# Antibody substitutions against a type I restriction modification DNA specificity domain-containing protein from Moraxellaceae

Target: MQLKDLAKIFVGLNKKFINQGDTLITVRQLTAQNFTDLGTLEIDDNPDSLVAISPEVFTTQQLQVGDVLLVARGFNMRSVIVRAQDMGDIPLVVGVNCFILRAKPNLLLPEVLVSLLNSEYGQAWLATHNRATVTATISVGRLKKWQIDVPSQENQQKLADFFWQNIATLQALNQLMQQHQRTASAVFHTLMPQGSHHDQ

Starting antibody Fv, numbered sequentially along each chain: VH: EVQLVESGGGLVQPGRSLRLSCAASGFDLNLYKMHWARQVPGKGLEWVSGIRGGEGYVEYADSVKGRFAMSRDNAKNSLYLEMNSLRTEDTALYYCAKVSVILTQNNYYYKVVWGQGTTVTVSS VL: DIQMTQSPSSLSASVGDRVTITCRASQSISKRLSWYQQKPGKAPKLLINSASNLQSGVPPWFSGSGSGTDFTLTISSLQPEDFATYYCQQRLGGRSTFGQGTKVEIK

Predicted structure:
């Protein structure tokens, strides 16, 4: 099946739609800098990422849980999945250099889609089908025509379960590594001389 | 003028059901994140549920998940909380709340608008 | 749900005192914490968002600090109008949890 038959594919928010109209809604515009290597988003409270858009643009551009975001420009065309925990009080959109892939219900699980795009096979496909005139890019039209061998519903569920288990495992390992680094720093601080002290 | 008016509270027996309403005026309810919260006598504030603007995804507190259902009717600009299998610990003053973000040149602020509340008493 | 533990549950203080209220989350919430003031018979008022961002119209003797799991609300010089109950609220994602509240009483 072609990818267009399995997911709705559209481009992120274009700058020309920002601050256009009488009634504006504040949203957070994500970029590739928010994409982690785990296939997830990392979102901070940086006010520079906040933009204002019309209700009409908001309705079409607001990210949903399960959306898969793909960097459409540059050397590293990685993808992430939008999770319920990423959704706060400020609605999310993604910039025009990214595509939003919204898997169709009962045809494709979003976890399978993000895993495919980040797999060696998917990355090879993206590398082969980009246009490197000035900066490597992939067109929406080329992406829509990508032929996908869809796994059975049973195997899709197994892939989705593994995807989430793998993220949980990698997050736990990262937290353990950070704890160990903090412990090592605290031990160093405790045992090293602090130089001259002015406090009595 | 942004206003939220809750209604539908009352006295009910445990195990029964009740539907709360929140009528919104001065804004399009569909565009904003909306919440139900409750003031529990002797215990304080408790978040109950939230619905996102636009697509309408709903999240629930663990204490009410599976028993309460939050929804909205865009045509009536109204928010609902259907409360099933009510328990005595659900006794509270229930508020709806609107959350919005005001963007300034160098910063942003949250604005939270609360309704007046509607009282639910669950007692034998 | 993420549990939010406030301390103390109540306190008494005189006008001009420095008051501190703490809030601890059961897991890291980064800076996704709000502080509210509630007076009897009134809806809660948002004081601070994102741990330390003072909201418009809030007096400058209020301040907030913290990140991760430990957060503090400070009233640097308590005023008569600051008699109220204070709540922290975590806002990490689409879900939320309030602390149990801290009642500040004027001596």

All structures and binding outcomes here are predictions from modelled interfaces, not measurements.

## VH Val99→Leu and VL Gly94→Pro

Problem: Would this variant be expected to beat the starting design, our first reference?

Solution: Most likely, yes. Leu99, like valine, rests against target Asp89. Pro94 trades glycine's backbone hydrogen bond to target Met87 for packing against Ala84, Gln85 and Met87. Proline may also stiffen CDR-L3, though either substitution could explain the gain. Both enter the reference.

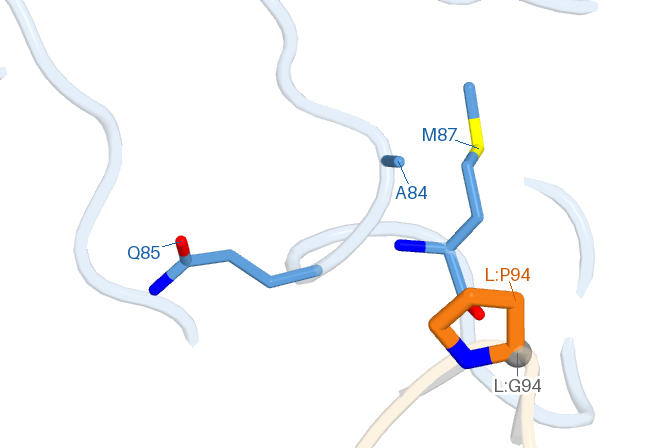
VL Gly94→Pro beside target Ala84, Gln85 and Met87, with the old side chain gray, the new orange and target residues blue. Dashes in these pictures mark polar contacts in a single prediction; the text goes by what most predictions agree on, which may be fewer bonds.

## VH Tyr32→Leu and VH Tyr110→Arg

Problem: What is the predicted consequence for binding?

Solution: Greatly reduced binding. Arg110 replaces tyrosine's packing on target Asp89 with a salt bridge, perhaps crowding positive charge where VH Lys33 and VL Arg91 already sit. Neither residue at VH 32 steadily touches the target, but losing the ring could unsettle CDR-H1. Both are discarded.

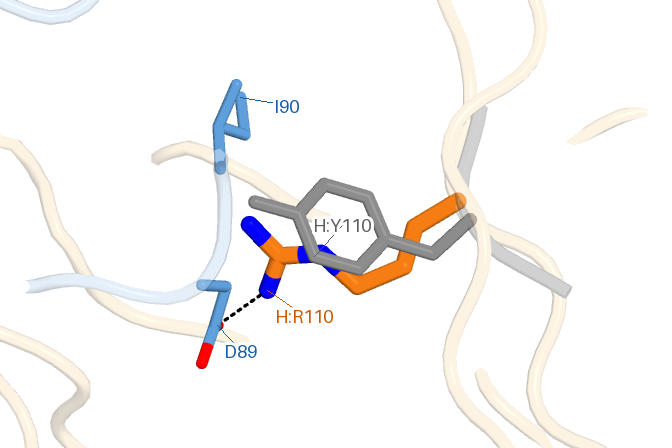
VH Tyr110→Arg near target Asp89 and Ile90.

## VL Leu92→Tyr

Problem: Is binding predicted to drop?

Solution: No, it should stay about level. Leu92, in CDR-L3, only grazes target Gln85, and tyrosine finds no lasting contact, so little seems at stake. Leucine stays.

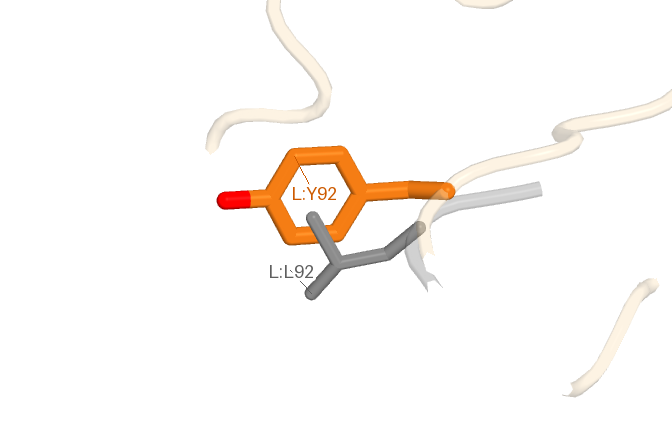
VL Leu92→Tyr, with no target residue close enough to draw.

## VH Tyr32→Lys and VH Tyr108→His

Problem: Does this pair make a better predicted binder?

Solution: No, a far worse one, and both are dropped. The variant has no reliably modelled placement, so its contacts are unknown. Histidine may poorly replace Tyr108 against nonpolar target Pro47 and Leu50. Alternatively, removing the Tyr32 ring, common to both large losses so far, may disturb CDR-H1.

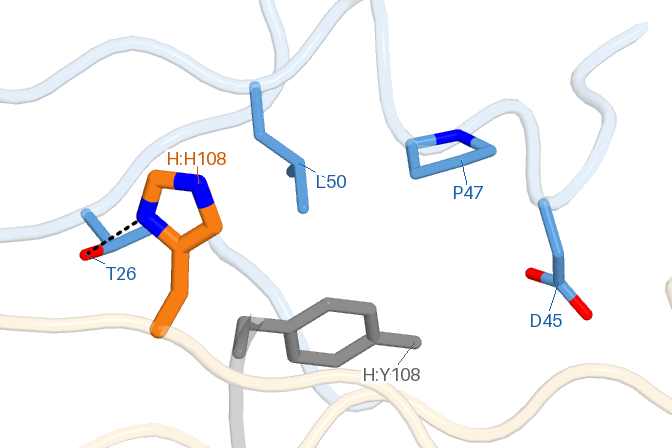
VH Tyr108→His with target Thr26, Asp45, Pro47 and Leu50.

## VH Leu31→Val and VH Leu103→Met

Problem: Would this variant hurt the antibody's predicted grip?

Solution: No, binding should hold steady. The shorter Val31 keeps target Ile25 and Phe58 but loses Pro55. Flexible Met103 keeps target Leu50 and Val51 and adds Thr26. Both patches appear to tolerate another nonpolar side chain. The reference retains its leucines.

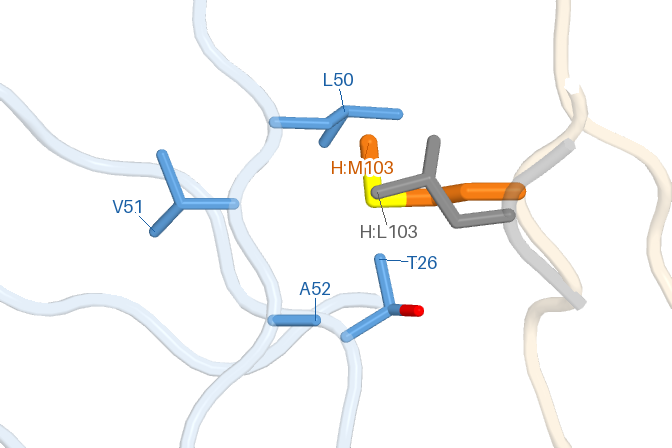
VH Leu103→Met near target Thr26, Leu50, Val51 and Ala52.

## VH Lys33→Asn

Problem: Is binding lost in the prediction?

Solution: No, it improves. Lys33, in CDR-H1, forms a salt bridge with target Asp89 and a hydrogen bond to the Gly88 backbone. Asparagine instead bonds to the Asp89 backbone, while VH Tyr110 gains a hydrogen bond to Asp89 and VH Glu55 engages target Gln62. A compact, neutral amide may let its neighbours settle better, outweighing the lost salt bridge and a couple of nearby contacts. Asn33 joins the reference.

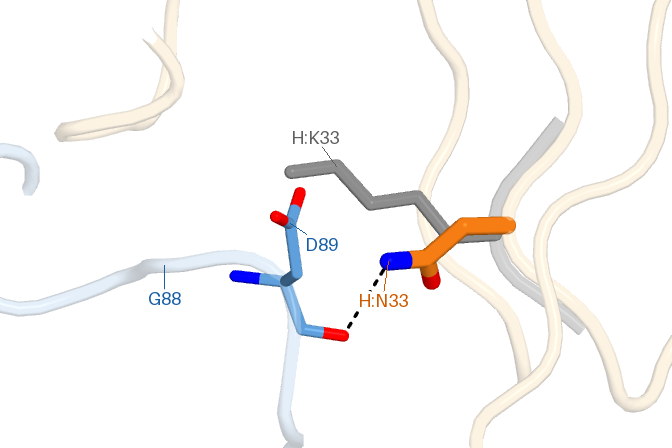
VH Lys33→Asn beside target Gly88 and Asp89.

## VH Asn33→Lys and VH Leu99→Val

Problem: Would this variant be expected to outperform the reference?

Solution: Probably not; it would fall short. Lysine restores the salt bridge to target Asp89, and valine packs there as leucine does, but VH Glu55 lets go of target Gln62. The decline agrees with the preference for asparagine over lysine, leaving valine's share unknown. Neither reversal is kept.

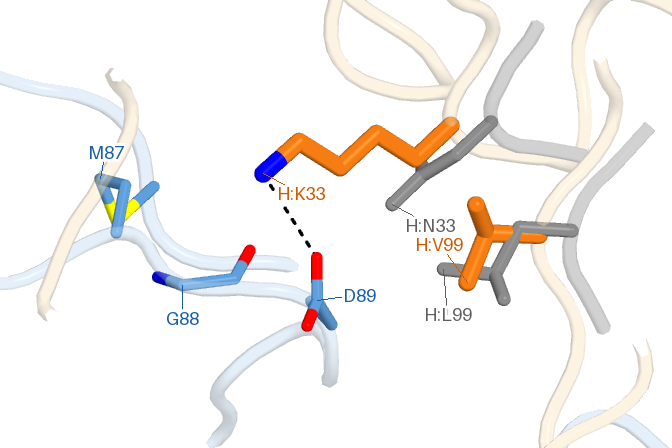
VH Asn33→Lys and VH Leu99→Val near target Met87, Gly88 and Asp89.

## VH Tyr32→Phe and VH Tyr57→Trp

Problem: How is binding predicted to respond?

Solution: It is essentially unaltered. The larger Trp57, in CDR-H2, adds target Val65 to tyrosine's contact with Ala84, without evident benefit. Phe32, like tyrosine, makes no steady target contact, and its tolerance fits the idea that the ring supports CDR-H1. Both tyrosines remain.

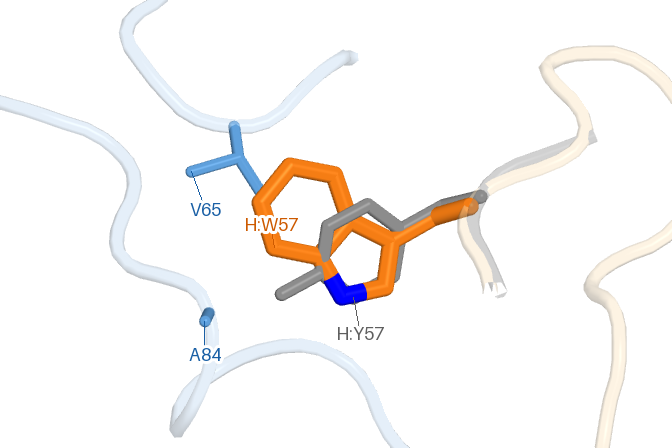
VH Tyr57→Trp beside target Val65 and Ala84.

## VH Asn33→Arg and VH Arg52→Leu

Problem: Is binding expected to fall?

Solution: No, it is predicted to stay level. Arg33 shifts the hydrogen bond from the backbone of target Asp89 to that of Gly88, and Leu52 packs on target Met87 as arginine does. VH Gly53 and Glu55 lose their bonds to target Gln62, and the contacts do not explain why this costs so little. The reference stands.

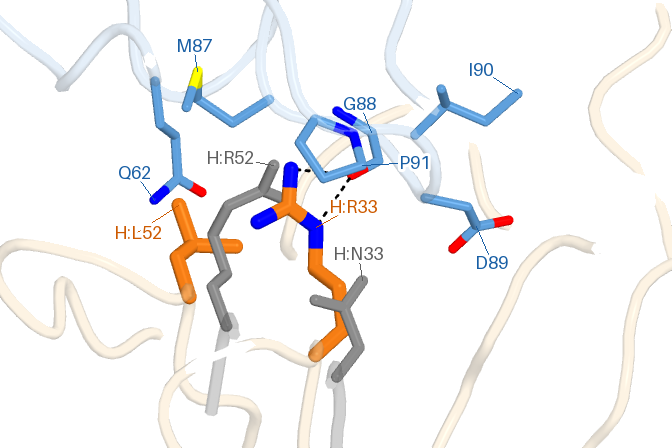
VH Asn33→Arg and VH Arg52→Leu near target Gln62, Met87, Gly88 and Asp89.

## VH Tyr110→Phe and VL Ser30→His

Problem: Do these substitutions make a better binder in the model?

Solution: No, it is about the same. Phe110 still packs on target Asp89 but lacks the hydroxyl for a hydrogen bond, suggesting that bond is dispensable. VL His30, like serine, only brushes target Asp45. Neither is adopted.

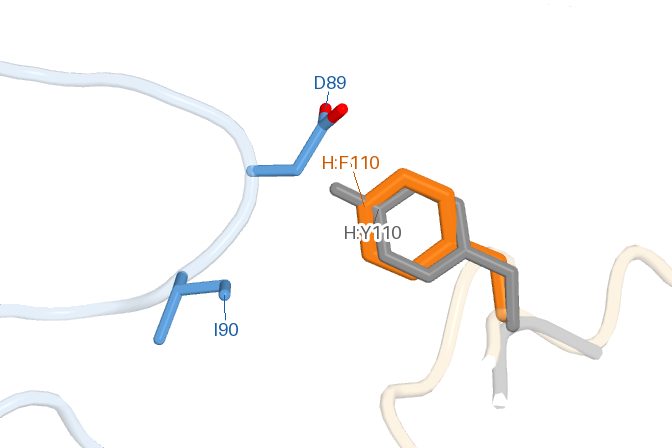
VH Tyr110→Phe beside target Asp89 and Ile90.

## VH Arg52→Gln and VH Glu55→Asn

Problem: Would this variant weaken the modelled grip?

Solution: No, it would improve it. In CDR-H2, Gln52 keeps the packing on target Met87 and adds a hydrogen bond to the Gly88 backbone. Asn55 holds target Gln62, trading contact with Gln64 for a bond to the Leu63 backbone. VH Asn33 also shifts its bond to Gly88. Neutral amides seem suited to these exposed loop backbones, although neither substitution is tested alone. Both enter the reference.

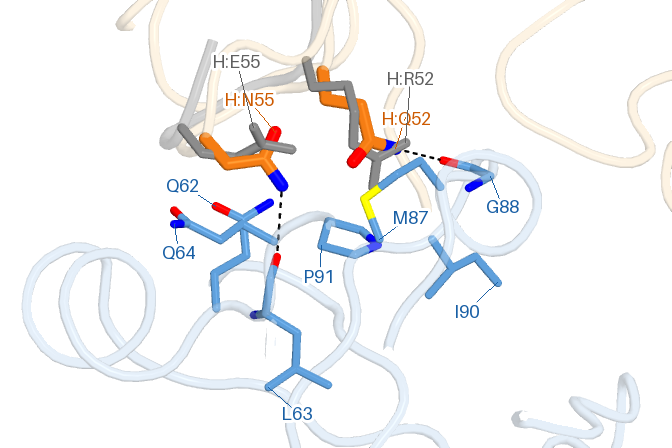
VH Arg52→Gln and VH Glu55→Asn near target Gln62, Leu63, Met87 and Gly88.

## VH Leu99→Asn and VH Leu103→Phe

Problem: Is any predicted binding lost?

Solution: No, it is roughly preserved. In CDR-H3, Asn99 retains only slight contact with target Asp89, while Phe103 leaves target Leu50 and Val51 and just skims Thr26. This thinner packing does not explain the even outcome. Both leucines stay.

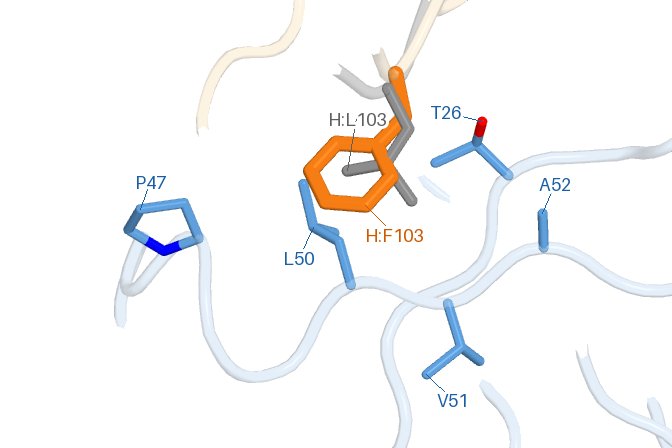
VH Leu103→Phe with target Thr26, Leu50 and Val51.

## VH Val101→Phe and VL Gly93→Val

Problem: Is this variant likely to bind better than the reference?

Solution: Probably not; it is predicted to bind worse. Phe101 still packs on target Thr26 and Ile90 but loses valine's backbone hydrogen bond to Thr26. VH Tyr108 also loses Ile90, so the bulky ring may displace CDR-H3. VL Val93 presses on target Gln85, which glycine only grazes, and could instead strain CDR-L3. Both are discarded.

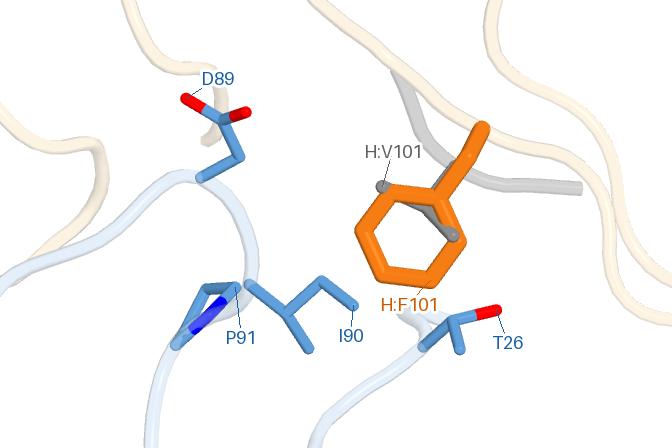
VH Val101→Phe near target Thr26, Asp89 and Ile90.

## VH Tyr110→Leu

Problem: What is the expected effect on binding?

Solution: Little change. Leucine gives up the hydrogen bond and most of the packing on target Asp89. Around target Asp45, VH Tyr108 and VL Ser50 gain hydrogen bonds while VL Arg32 loses its salt bridge. This rearrangement may compensate, and the ring appears nonessential. Tyrosine stays.

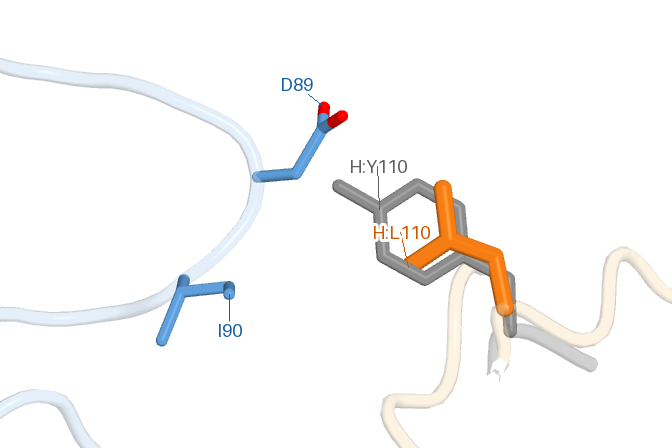
VH Tyr110→Leu beside target Asp89 and Ile90.

## The resulting design

The best design carries VH Lys33→Asn, Arg52→Gln, Glu55→Asn and Val99→Leu, plus VL Gly94→Pro. It is predicted to bind far better than the start, with a confidently modelled interface.

Its sequence: VH: EVQLVESGGGLVQPGRSLRLSCAASGFDLNLYNMHWARQVPGKGLEWVSGIQGGNGYVEYADSVKGRFAMSRDNAKNSLYLEMNSLRTEDTALYYCAKLSVILTQNNYYYKVVWGQGTTVTVSS VL: DIQMTQSPSSLSASVGDRVTITCRASQSISKRLSWYQQKPGKAPKLLINSASNLQSGVPPWFSGSGSGTDFTLTISSLQPEDFATYYCQQRLGPRSTFGQGTKVEIK

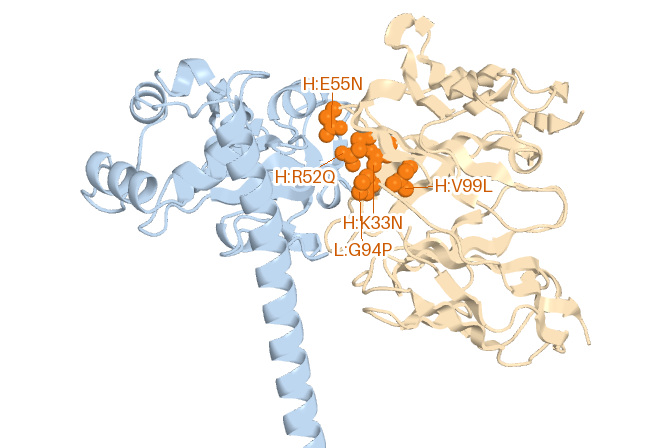
The whole final complex, with the target pale blue, the antibody pale orange and side chains differing from the start as orange spheres.

## What this target wants

The predictions favor neutral amides at VH 33, 52 and 55, bonding to the backbone of target Gly88, Gln62 and Leu63. They favor nonpolar packing from VH 31 on target Ile25 and Phe58, VH Val101 on Thr26 and Ile90, VH Tyr108 on Pro47 and Leu50, and VL Pro94 on Ala84, Gln85 and Met87. VL Arg32 and Arg91 supply salt bridges to target Asp45 and Asp89, though neither is varied. VH 57, 103 and 110 tolerate other largely nonpolar side chains.

The predictions discourage lysine at VH 33, despite its salt bridge. On evidence from paired substitutions only, they also caution against a nonaromatic VH 32, histidine at VH 108, arginine at VH 110, and added bulk at VH 101 or VL 93.